Substitutions in a nanobody against an RsbRD domain protein

The target is the RsbT co-antagonist protein RsbRD N-terminal domain-containing protein from Chlorobiaceae.

Target sequence: MNREIVQLIREKRQIVLDQWKGYVLSLFPSAMKSATPIAQAIEHGLGDVLDSFETTPEKRTAALSGVIRILAVQSFSPSKSMSVFFALRSILREIGGSGKRQIKQKHWDEFQTSMEQLTLEAFDSYMVHREKIYQLKVDESLRQSFMTRRGTRA

Starting nanobody, numbered sequentially along the chain: EVQLVESGGGLVQPGGSLRLSCAASGFYDFEYKIIGWVRRAPGKGEELVAYIWVLTGKTDYADSVKGRFTISADISKNTAYLQMNSLRVEDTAVYYCAKLRSWSKLEFDHWGQGTLVTVSS

A model of the two together, with the target as the first chain:
């Protein structure tokens, strides 16, 4: 992750997290207040993702998985779930522009590449969690069919 | 430079309607912003009337205007709107378009110059 963008995140962490959490909560069909257990889990997970940009790929993967498992069980489309990472880019560009940090376009271009990789990692994690959900549904359907066949023929 | 410019204010009779517009410029990606309408009546403090998450369309309203006012946005025009129906004398105020900085604290970092709405018979 680009050092200039990481420094911006560090300096403005609370405002970045507040806006990012707000965006994620706006995806939910019903009003969701910041004090709910799911909203607190989202905030914690997003904070872990922000903190992971200076860490190892393994810690970043773990932080992503924490957020993505929450999103994967919702009724959101996959594209809405992935848009969370596009929103982060938008949030950081606004904050970096308004603060007049003079972050050069080349640093934003490097950040863009990093965010593309992060989104691909998030998609892989999303598909893992969705497959687990589908496998549980398949297993339950097979169990119901097996029980029905046994009860009918026994 | 970020700018918010309101229009559509004026004089209207009770029960009437007005549509306010908030033209935004200088935002990199307006669709990811939260735009709100804040009003200031004579002798009163500020009241957040409504806000919208532009891209997701999620909205919220002050109890005083629920069912009468509708906030919307047109991403292609970088513009937010406040449709005000069934207007009452107590809706008389200067209406400001503003961009939220802090959703949880309802803080704003950019403001328009305001547009006057007068509701009187």
């Amino acid at each position: 992750m680009n050092r200039e963008i990481v420094q911006l995140i560090r300096e403005k962490r609370q405002i970045v997290l507040d806006q990012w959490k707000g965006y994620v909560l706006s995806l939910f069909p019903s009003a969701m207040k910041s004090a709910t257990p799911i909203a607190q889990a989202i905030e914690h997970g997003l904070g872990d993702v922000l903190d992971s940009f200076e860490t190892t790929p393994e810690k970043r993967t773990a932080a992503l998985s924490g957020v993505i498992r929450i999103l994967a069980v919702q009724s959101f489309s996959p594209s809405k779930s992935m848009s969370v990472f596009f929103a982060l880019r938008s949030i950081l560009r606004e904050i970096g522009g308004s603060g007049k940090r003079q972050i050069k376009q080349k640093h934003w271009d490097e950040f863009q590449t990093s965010m593309e990789q992060l989104t691909l990692e998030a998609f892989d994690s999303y598909m893992v969690h969705r497959e687990k959900i589908y496998q549980l549904k398949v297993d339950e359907s097979l169990r119901q069919s097996f029980m029905t066949r046994r009860g009918t023929r026994a | 430079e970020v700018q918010l410019v309101e229009s559509g204010g004026g004089l209207v009779q009770p029960g009437g309607s007005l549509r306010l517009s908030c033209a935004a410029s200088g935002f990199y990606d307006f669709e990811y912003k939260i735009i709100g309408w804040v009003r200031r009546a004579p002798g009163k403090g500020e009241e957040l009337v409504a806000y919208i998450w532009v891209l997701t369309g999620k909205t919220d309203y002050a109890d005083s205007v629920k069912g009468r006012f509708t906030i919307s946005a047109d991403i292609s025009k970088n513009t937010a709107y406040l449709q005000m129906n069934s207007l009452r004398v107590e809706d008389t105020a200067v209406y400001y378009c503003a961009k939220l900085r802090s959703w949880s604290k309802l803080e704003f970092d950019h403001w328009g110059q305001g547009t006057l709405v007068t509701v009187s018979s």

Every structure and outcome here is a computed prediction, and none has been measured.

Problem: Is the R101->L variant predicted to be a stronger binder than the starting nanobody?

Solution: Yes, stronger, and it becomes the parent sequence. In CDR3, leucine keeps the backbone hydrogen bond to target Q19 and adds contact with target I15, a nonpolar neighbour that probably suits it better than arginine.

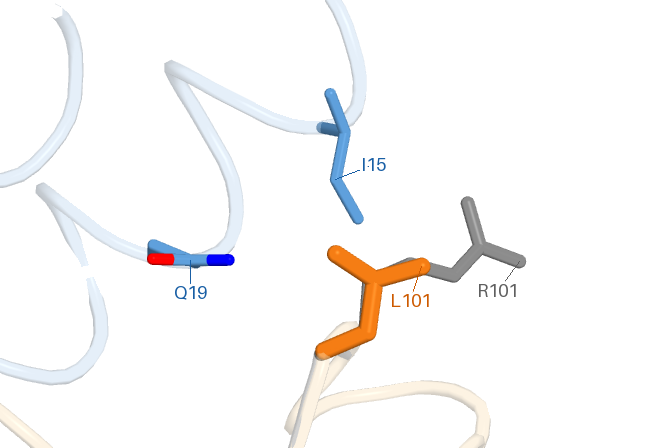
R101->L beside target I15 and Q19, with the old side chain gray, the new one orange and target residues blue. These views use one predicted model apiece and draw its polar contacts as dashes; some don't hold up in repeat predictions, and the text doesn't count them.

Problem: Is the K33->Y variant modelled as stronger or weaker than the parent sequence?

Solution: Much weaker. K33 in CDR1 forms a hydrogen bond to target S90 and a salt bridge to target E94. With tyrosine, the nanobody cannot be placed reliably, perhaps because the rigid ring crowds this spot.

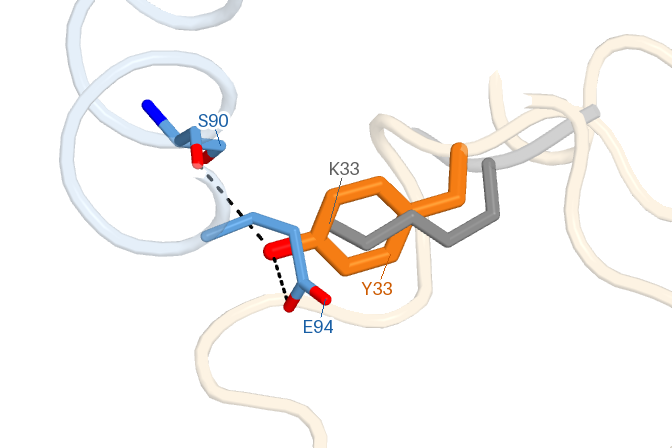
K33->Y beside target S90 and E94.

Problem: If the binder carried L101->N, would its predicted binding get stronger?

Solution: No, it would weaken sharply. No dependable complex emerges. Short, polar asparagine is probably a poor replacement for leucine against target I15.

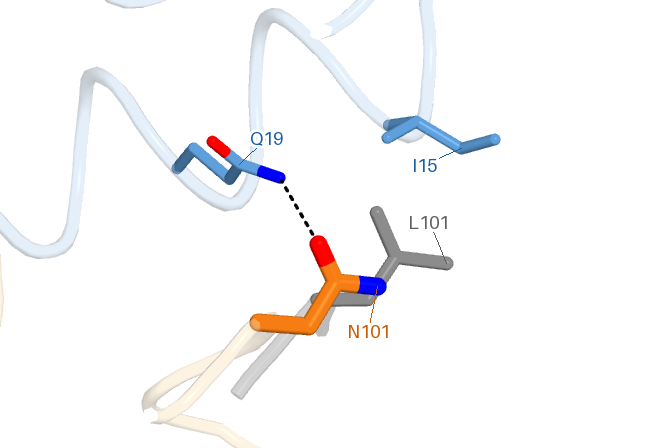
L101->N beside target I15 and Q19.

Problem: Give a verdict on D29->K: tighter, looser or the same predicted binding?

Solution: Looser. In the parent sequence, D29 of CDR1 forms a salt bridge with target R89 and touches target S90. The variant's placement is uncertain, but lysine would plausibly repel that arginine.

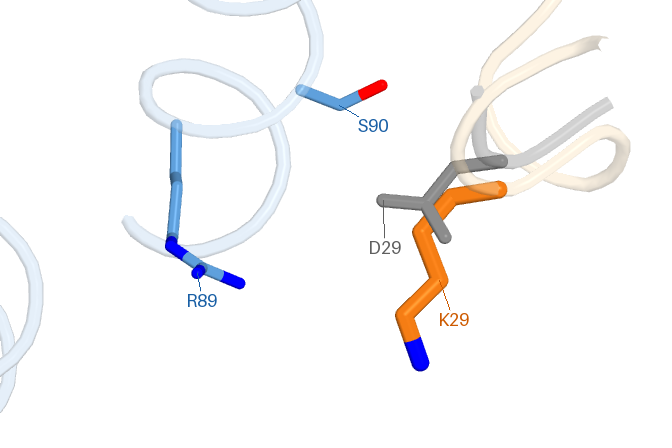
D29->K beside target R89 and S90.

Problem: After Y32->I/S104->H, how well is this nanobody expected to bind?

Solution: Far less well than before. Y32 in CDR1 nestles among target Y23, F86, A87 and S90, while S104 in CDR3 hydrogen-bonds to target D18. The variant has no trustworthy bound structure, and either substitution could be responsible.

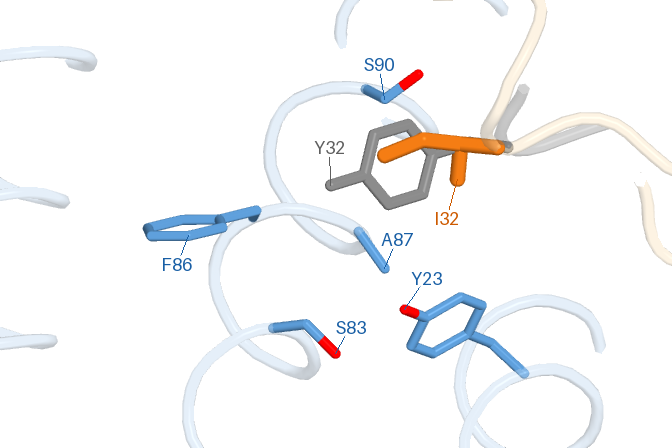
Y32->I among target Y23, F86, A87 and S90.

Problem: Is K33->L/W53->F bad news for predicted binding?

Solution: No, it's good news, and both substitutions join the parent sequence. L33 gives up lysine's hydrogen bond and salt bridge but still rests against target E94, which binder F27 and Y28 now also reach. In CDR2, F53 keeps tryptophan's contacts with target G22, Y23 and S26 and adds target M32. This variant alone cannot divide the credit.

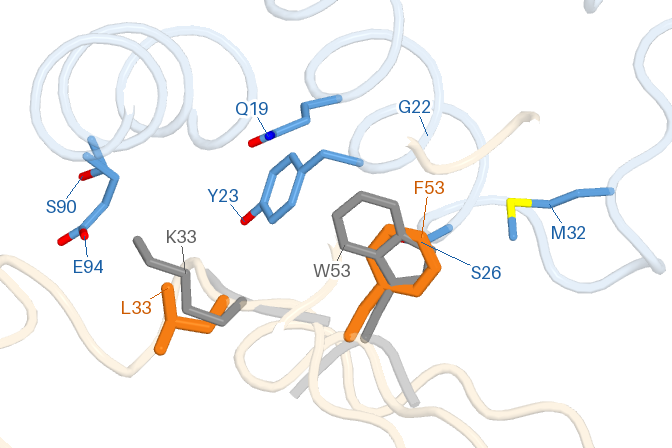
K33->L/W53->F with target G22, Y23, S26, M32, S90 and E94.

Problem: Is the Y32->W/S104->I variant predicted to be a stronger binder?

Solution: No, it's a much weaker one, with no clear position on the target. Tryptophan may be too large for the space binder Y32 fills, and isoleucine lacks the hydroxyl that S104 offers target D18. Their effects cannot be separated.

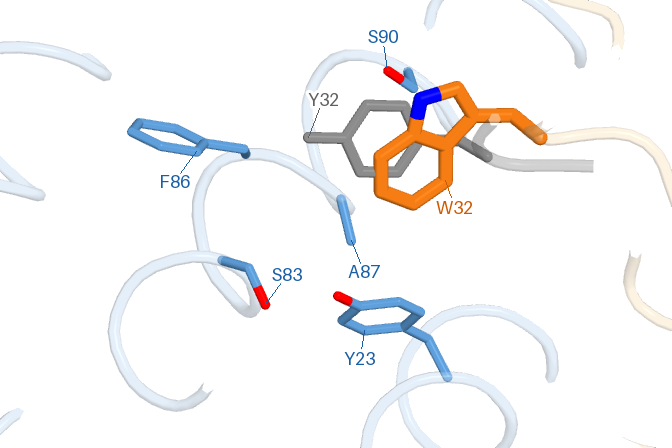
Y32->W among target Y23, F86, A87 and S90.

Problem: Is the S104->E variant computed to bind more strongly or more weakly than the parent sequence?

Solution: More weakly. Glutamate gains a salt bridge to target K21 and a hydrogen bond to target S34. However, it replaces serine's hydrogen bonds to target D18 with a like charge close by, which apparently costs more.

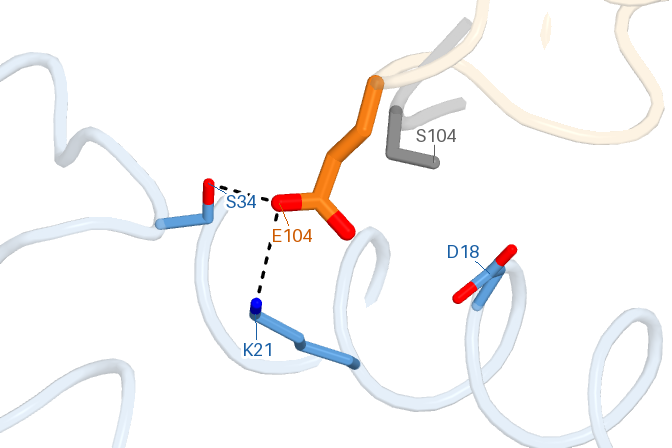
S104->E beside target D18, K21 and S34.

Problem: If the binder carried F53->W, would its modelled binding get stronger?

Solution: No, it would weaken instead. Tryptophan hydrogen-bonds to the backbone of target G22 but loses target Y23 and M32, and binder K58 loses its bond to target S30. This reversal isolates position 53 and suggests that the smaller ring fits better.

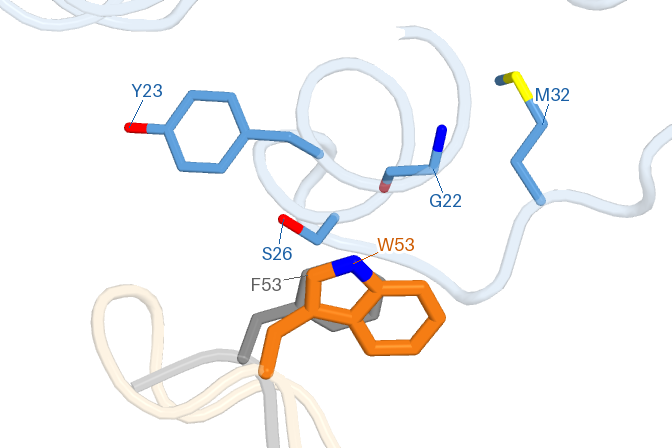
F53->W beside target G22, Y23, S26 and M32.

Problem: Give a verdict on E31->A: tighter, looser or the same predicted binding?

Solution: Much tighter, and A31 enters the parent sequence. Neither residue at this CDR1 position touches the target consistently, so direct contacts do not explain the gain. Elsewhere, binder K58 reaches target M32, and binder S102 and W103 gain hydrogen bonds to target D18 while binder S104 loses one.

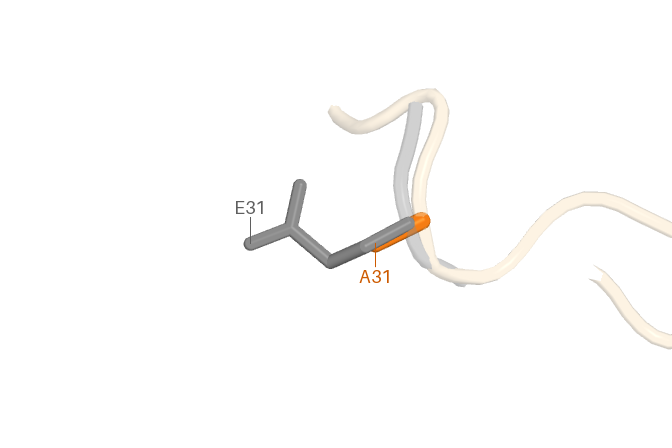
E31->A, with no target residue near enough to draw.

Problem: After Y28->Q, how well is this nanobody expected to bind?

Solution: Far less well than before. Glutamine keeps this CDR1 position's contacts with target R93 and E94 and even adds a hydrogen bond to R93, although binder W103 loses part of its hold on target D18. The contacts explain little, but a broad ring may cover these long side chains better.

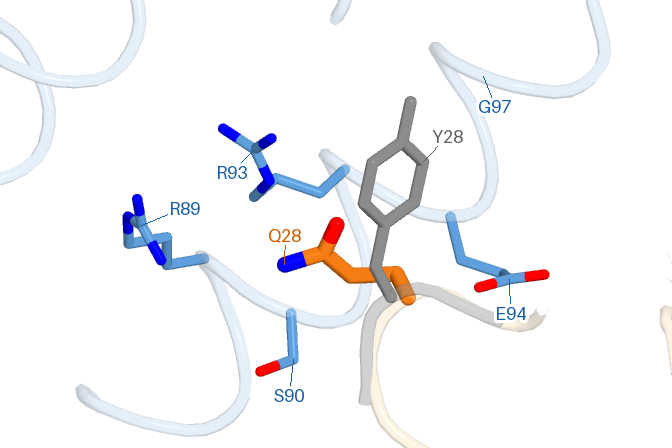
Y28->Q beside target R89, S90, R93 and E94.

Problem: Is K58->S bad news for predicted binding?

Solution: Yes, very bad news. K58 in CDR2 lies against target S26 and M32 and hydrogen-bonds to the target loop backbone at F28, P29 and S30. Serine keeps only the S26 contact, presumably being too short to reach the loop.

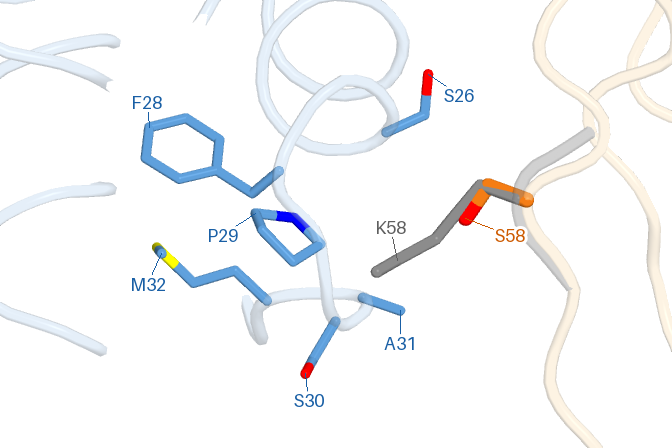
K58->S beside target S26, F28, P29, S30 and M32.

Problem: Is the K58->Y variant predicted to be a stronger binder?

Solution: No, it's a weaker one. Tyrosine also keeps only the contact with target S26. Length alone seems insufficient without lysine's flexible chain and ammonium tip, which can donate hydrogen bonds to backbone carbonyls.

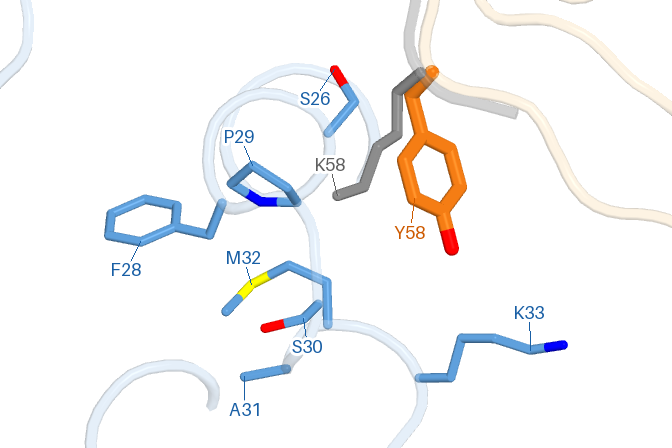
K58->Y beside target S26, F28, P29, S30 and M32.

Problem: Is the F27->L variant modelled as stronger or weaker than the parent sequence?

Solution: Much weaker. F27 in CDR1 leans on target E94, which leucine only grazes. Binder Y28 also stops resting against E94, and binder K58 loses its bond to target S30, so the ring may help position the nanobody.

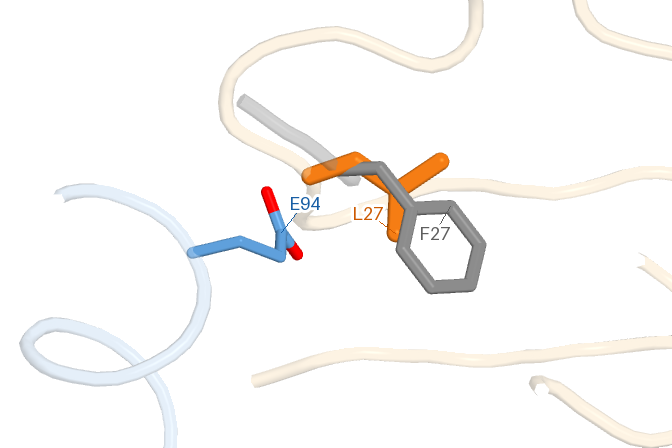
F27->L beside target E94.

Problem: If the binder carried L55->V/L100->Q, would its predicted binding get stronger?

Solution: No, it would weaken greatly, leaving the bound arrangement in doubt. L55 in CDR2 touches target Y23, which the shorter valine might miss, while L100 in CDR3 merely brushes target Q19. Neither substitution can be singled out.

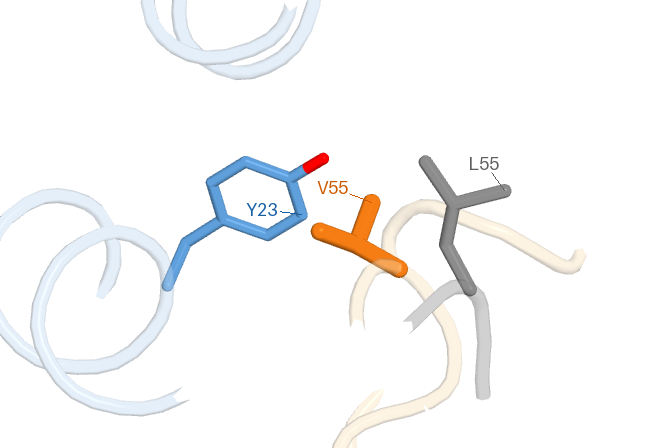
L55->V beside target Y23, with the variant overlaid on the parent's pose.

Problem: Give a verdict on L100->G: tighter, looser or the same predicted binding?

Solution: Much looser, and no convincing complex forms in the model. Leucine's marginal contact with target Q19 hardly explains this. It may instead support the shape of CDR3, which glycine would make more flexible.

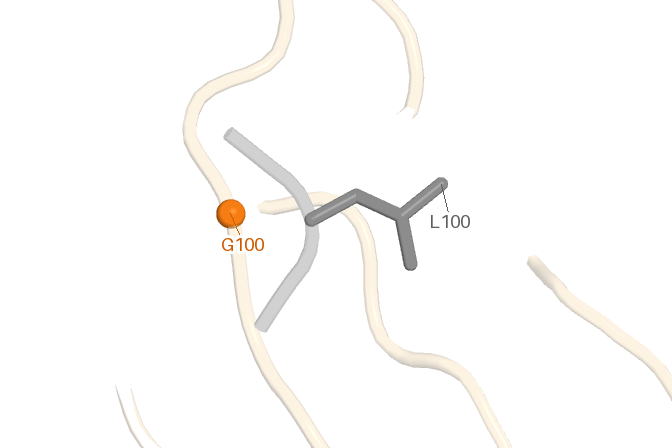
L100->G overlaid on the parent's pose, with no target residue near enough to draw.

Problem: After W103->K, how well is this nanobody expected to bind?

Solution: Far less well than before. W103 in CDR3 spreads across target D18, G22, L25, M32 and S34 and hydrogen-bonds to D18. The variant cannot be positioned with confidence, probably because slender, charged lysine cannot replace that wide aromatic surface.

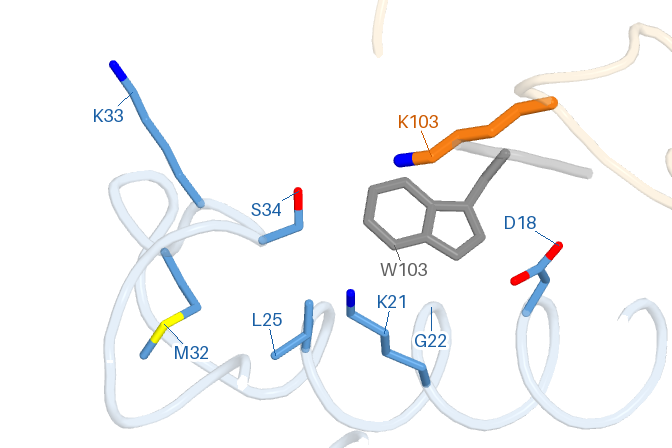
W103->K among target D18, G22, L25, M32 and S34.

Problem: Is K58->G bad news for predicted binding?

Solution: Yes, very bad news. Glycine loses lysine's hydrogen bonds to the target loop and scarcely reaches target S26, while binder F53 and L55 lose contact with target M32 and Y23, respectively. New hydrogen bonds from CDR1 to target R89 and Y23 apparently do not compensate.

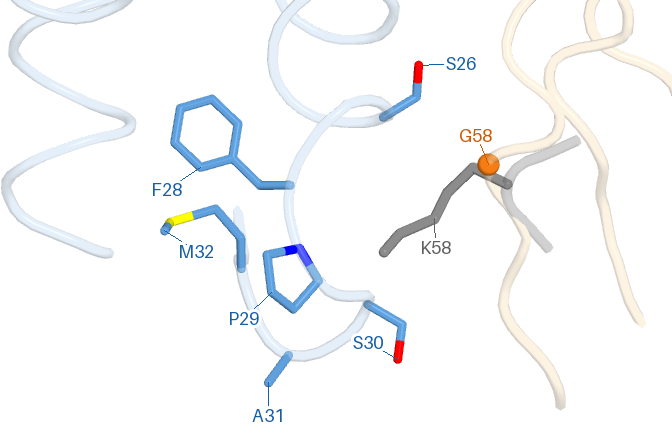
K58->G beside target S26, F28, P29, S30 and M32.

The best design carries E31->A/K33->L/W53->F/R101->L. Its interface is confidently modelled, and it is predicted to bind far better than the starting nanobody.

Final sequence: EVQLVESGGGLVQPGGSLRLSCAASGFYDFAYLIIGWVRRAPGKGEELVAYIFVLTGKTDYADSVKGRFTISADISKNTAYLQMNSLRVEDTAVYYCAKLLSWSKLEFDHWGQGTLVTVSS

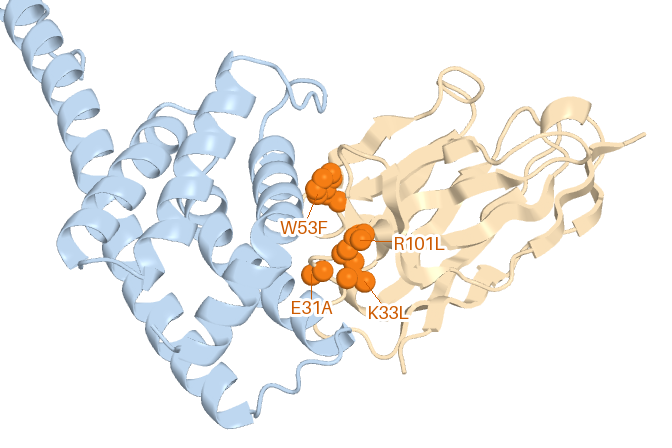
The final complex, with the target pale blue, the binder pale orange and side chains that differ from the start as orange spheres.

Against this target, the predictions favor aromatic side chains at the heart of the interface. Binder F27 and Y28 cover target E94, binder Y32 sits among target Y23, F86, A87 and S90, and binder F53 and W103 meet target G22 and M32. At binder position 53, phenylalanine is preferred to tryptophan. Around these rings, the predictions favor leucine at 101 against target I15, lysine at 58 to reach the target's loop backbone, and serine at 104 to hydrogen-bond with target D18. They also favor alanine over glutamate at 31 and keeping leucine at 100, although neither position makes much contact.

The predictions argue against replacing the binder's rings at 27, 28 or 103 with nonaromatic side chains, or shortening residue 58. They also disfavor lysine at 29, a negative charge beside target D18, and tyrosine at binder position 33, where leucine is accepted.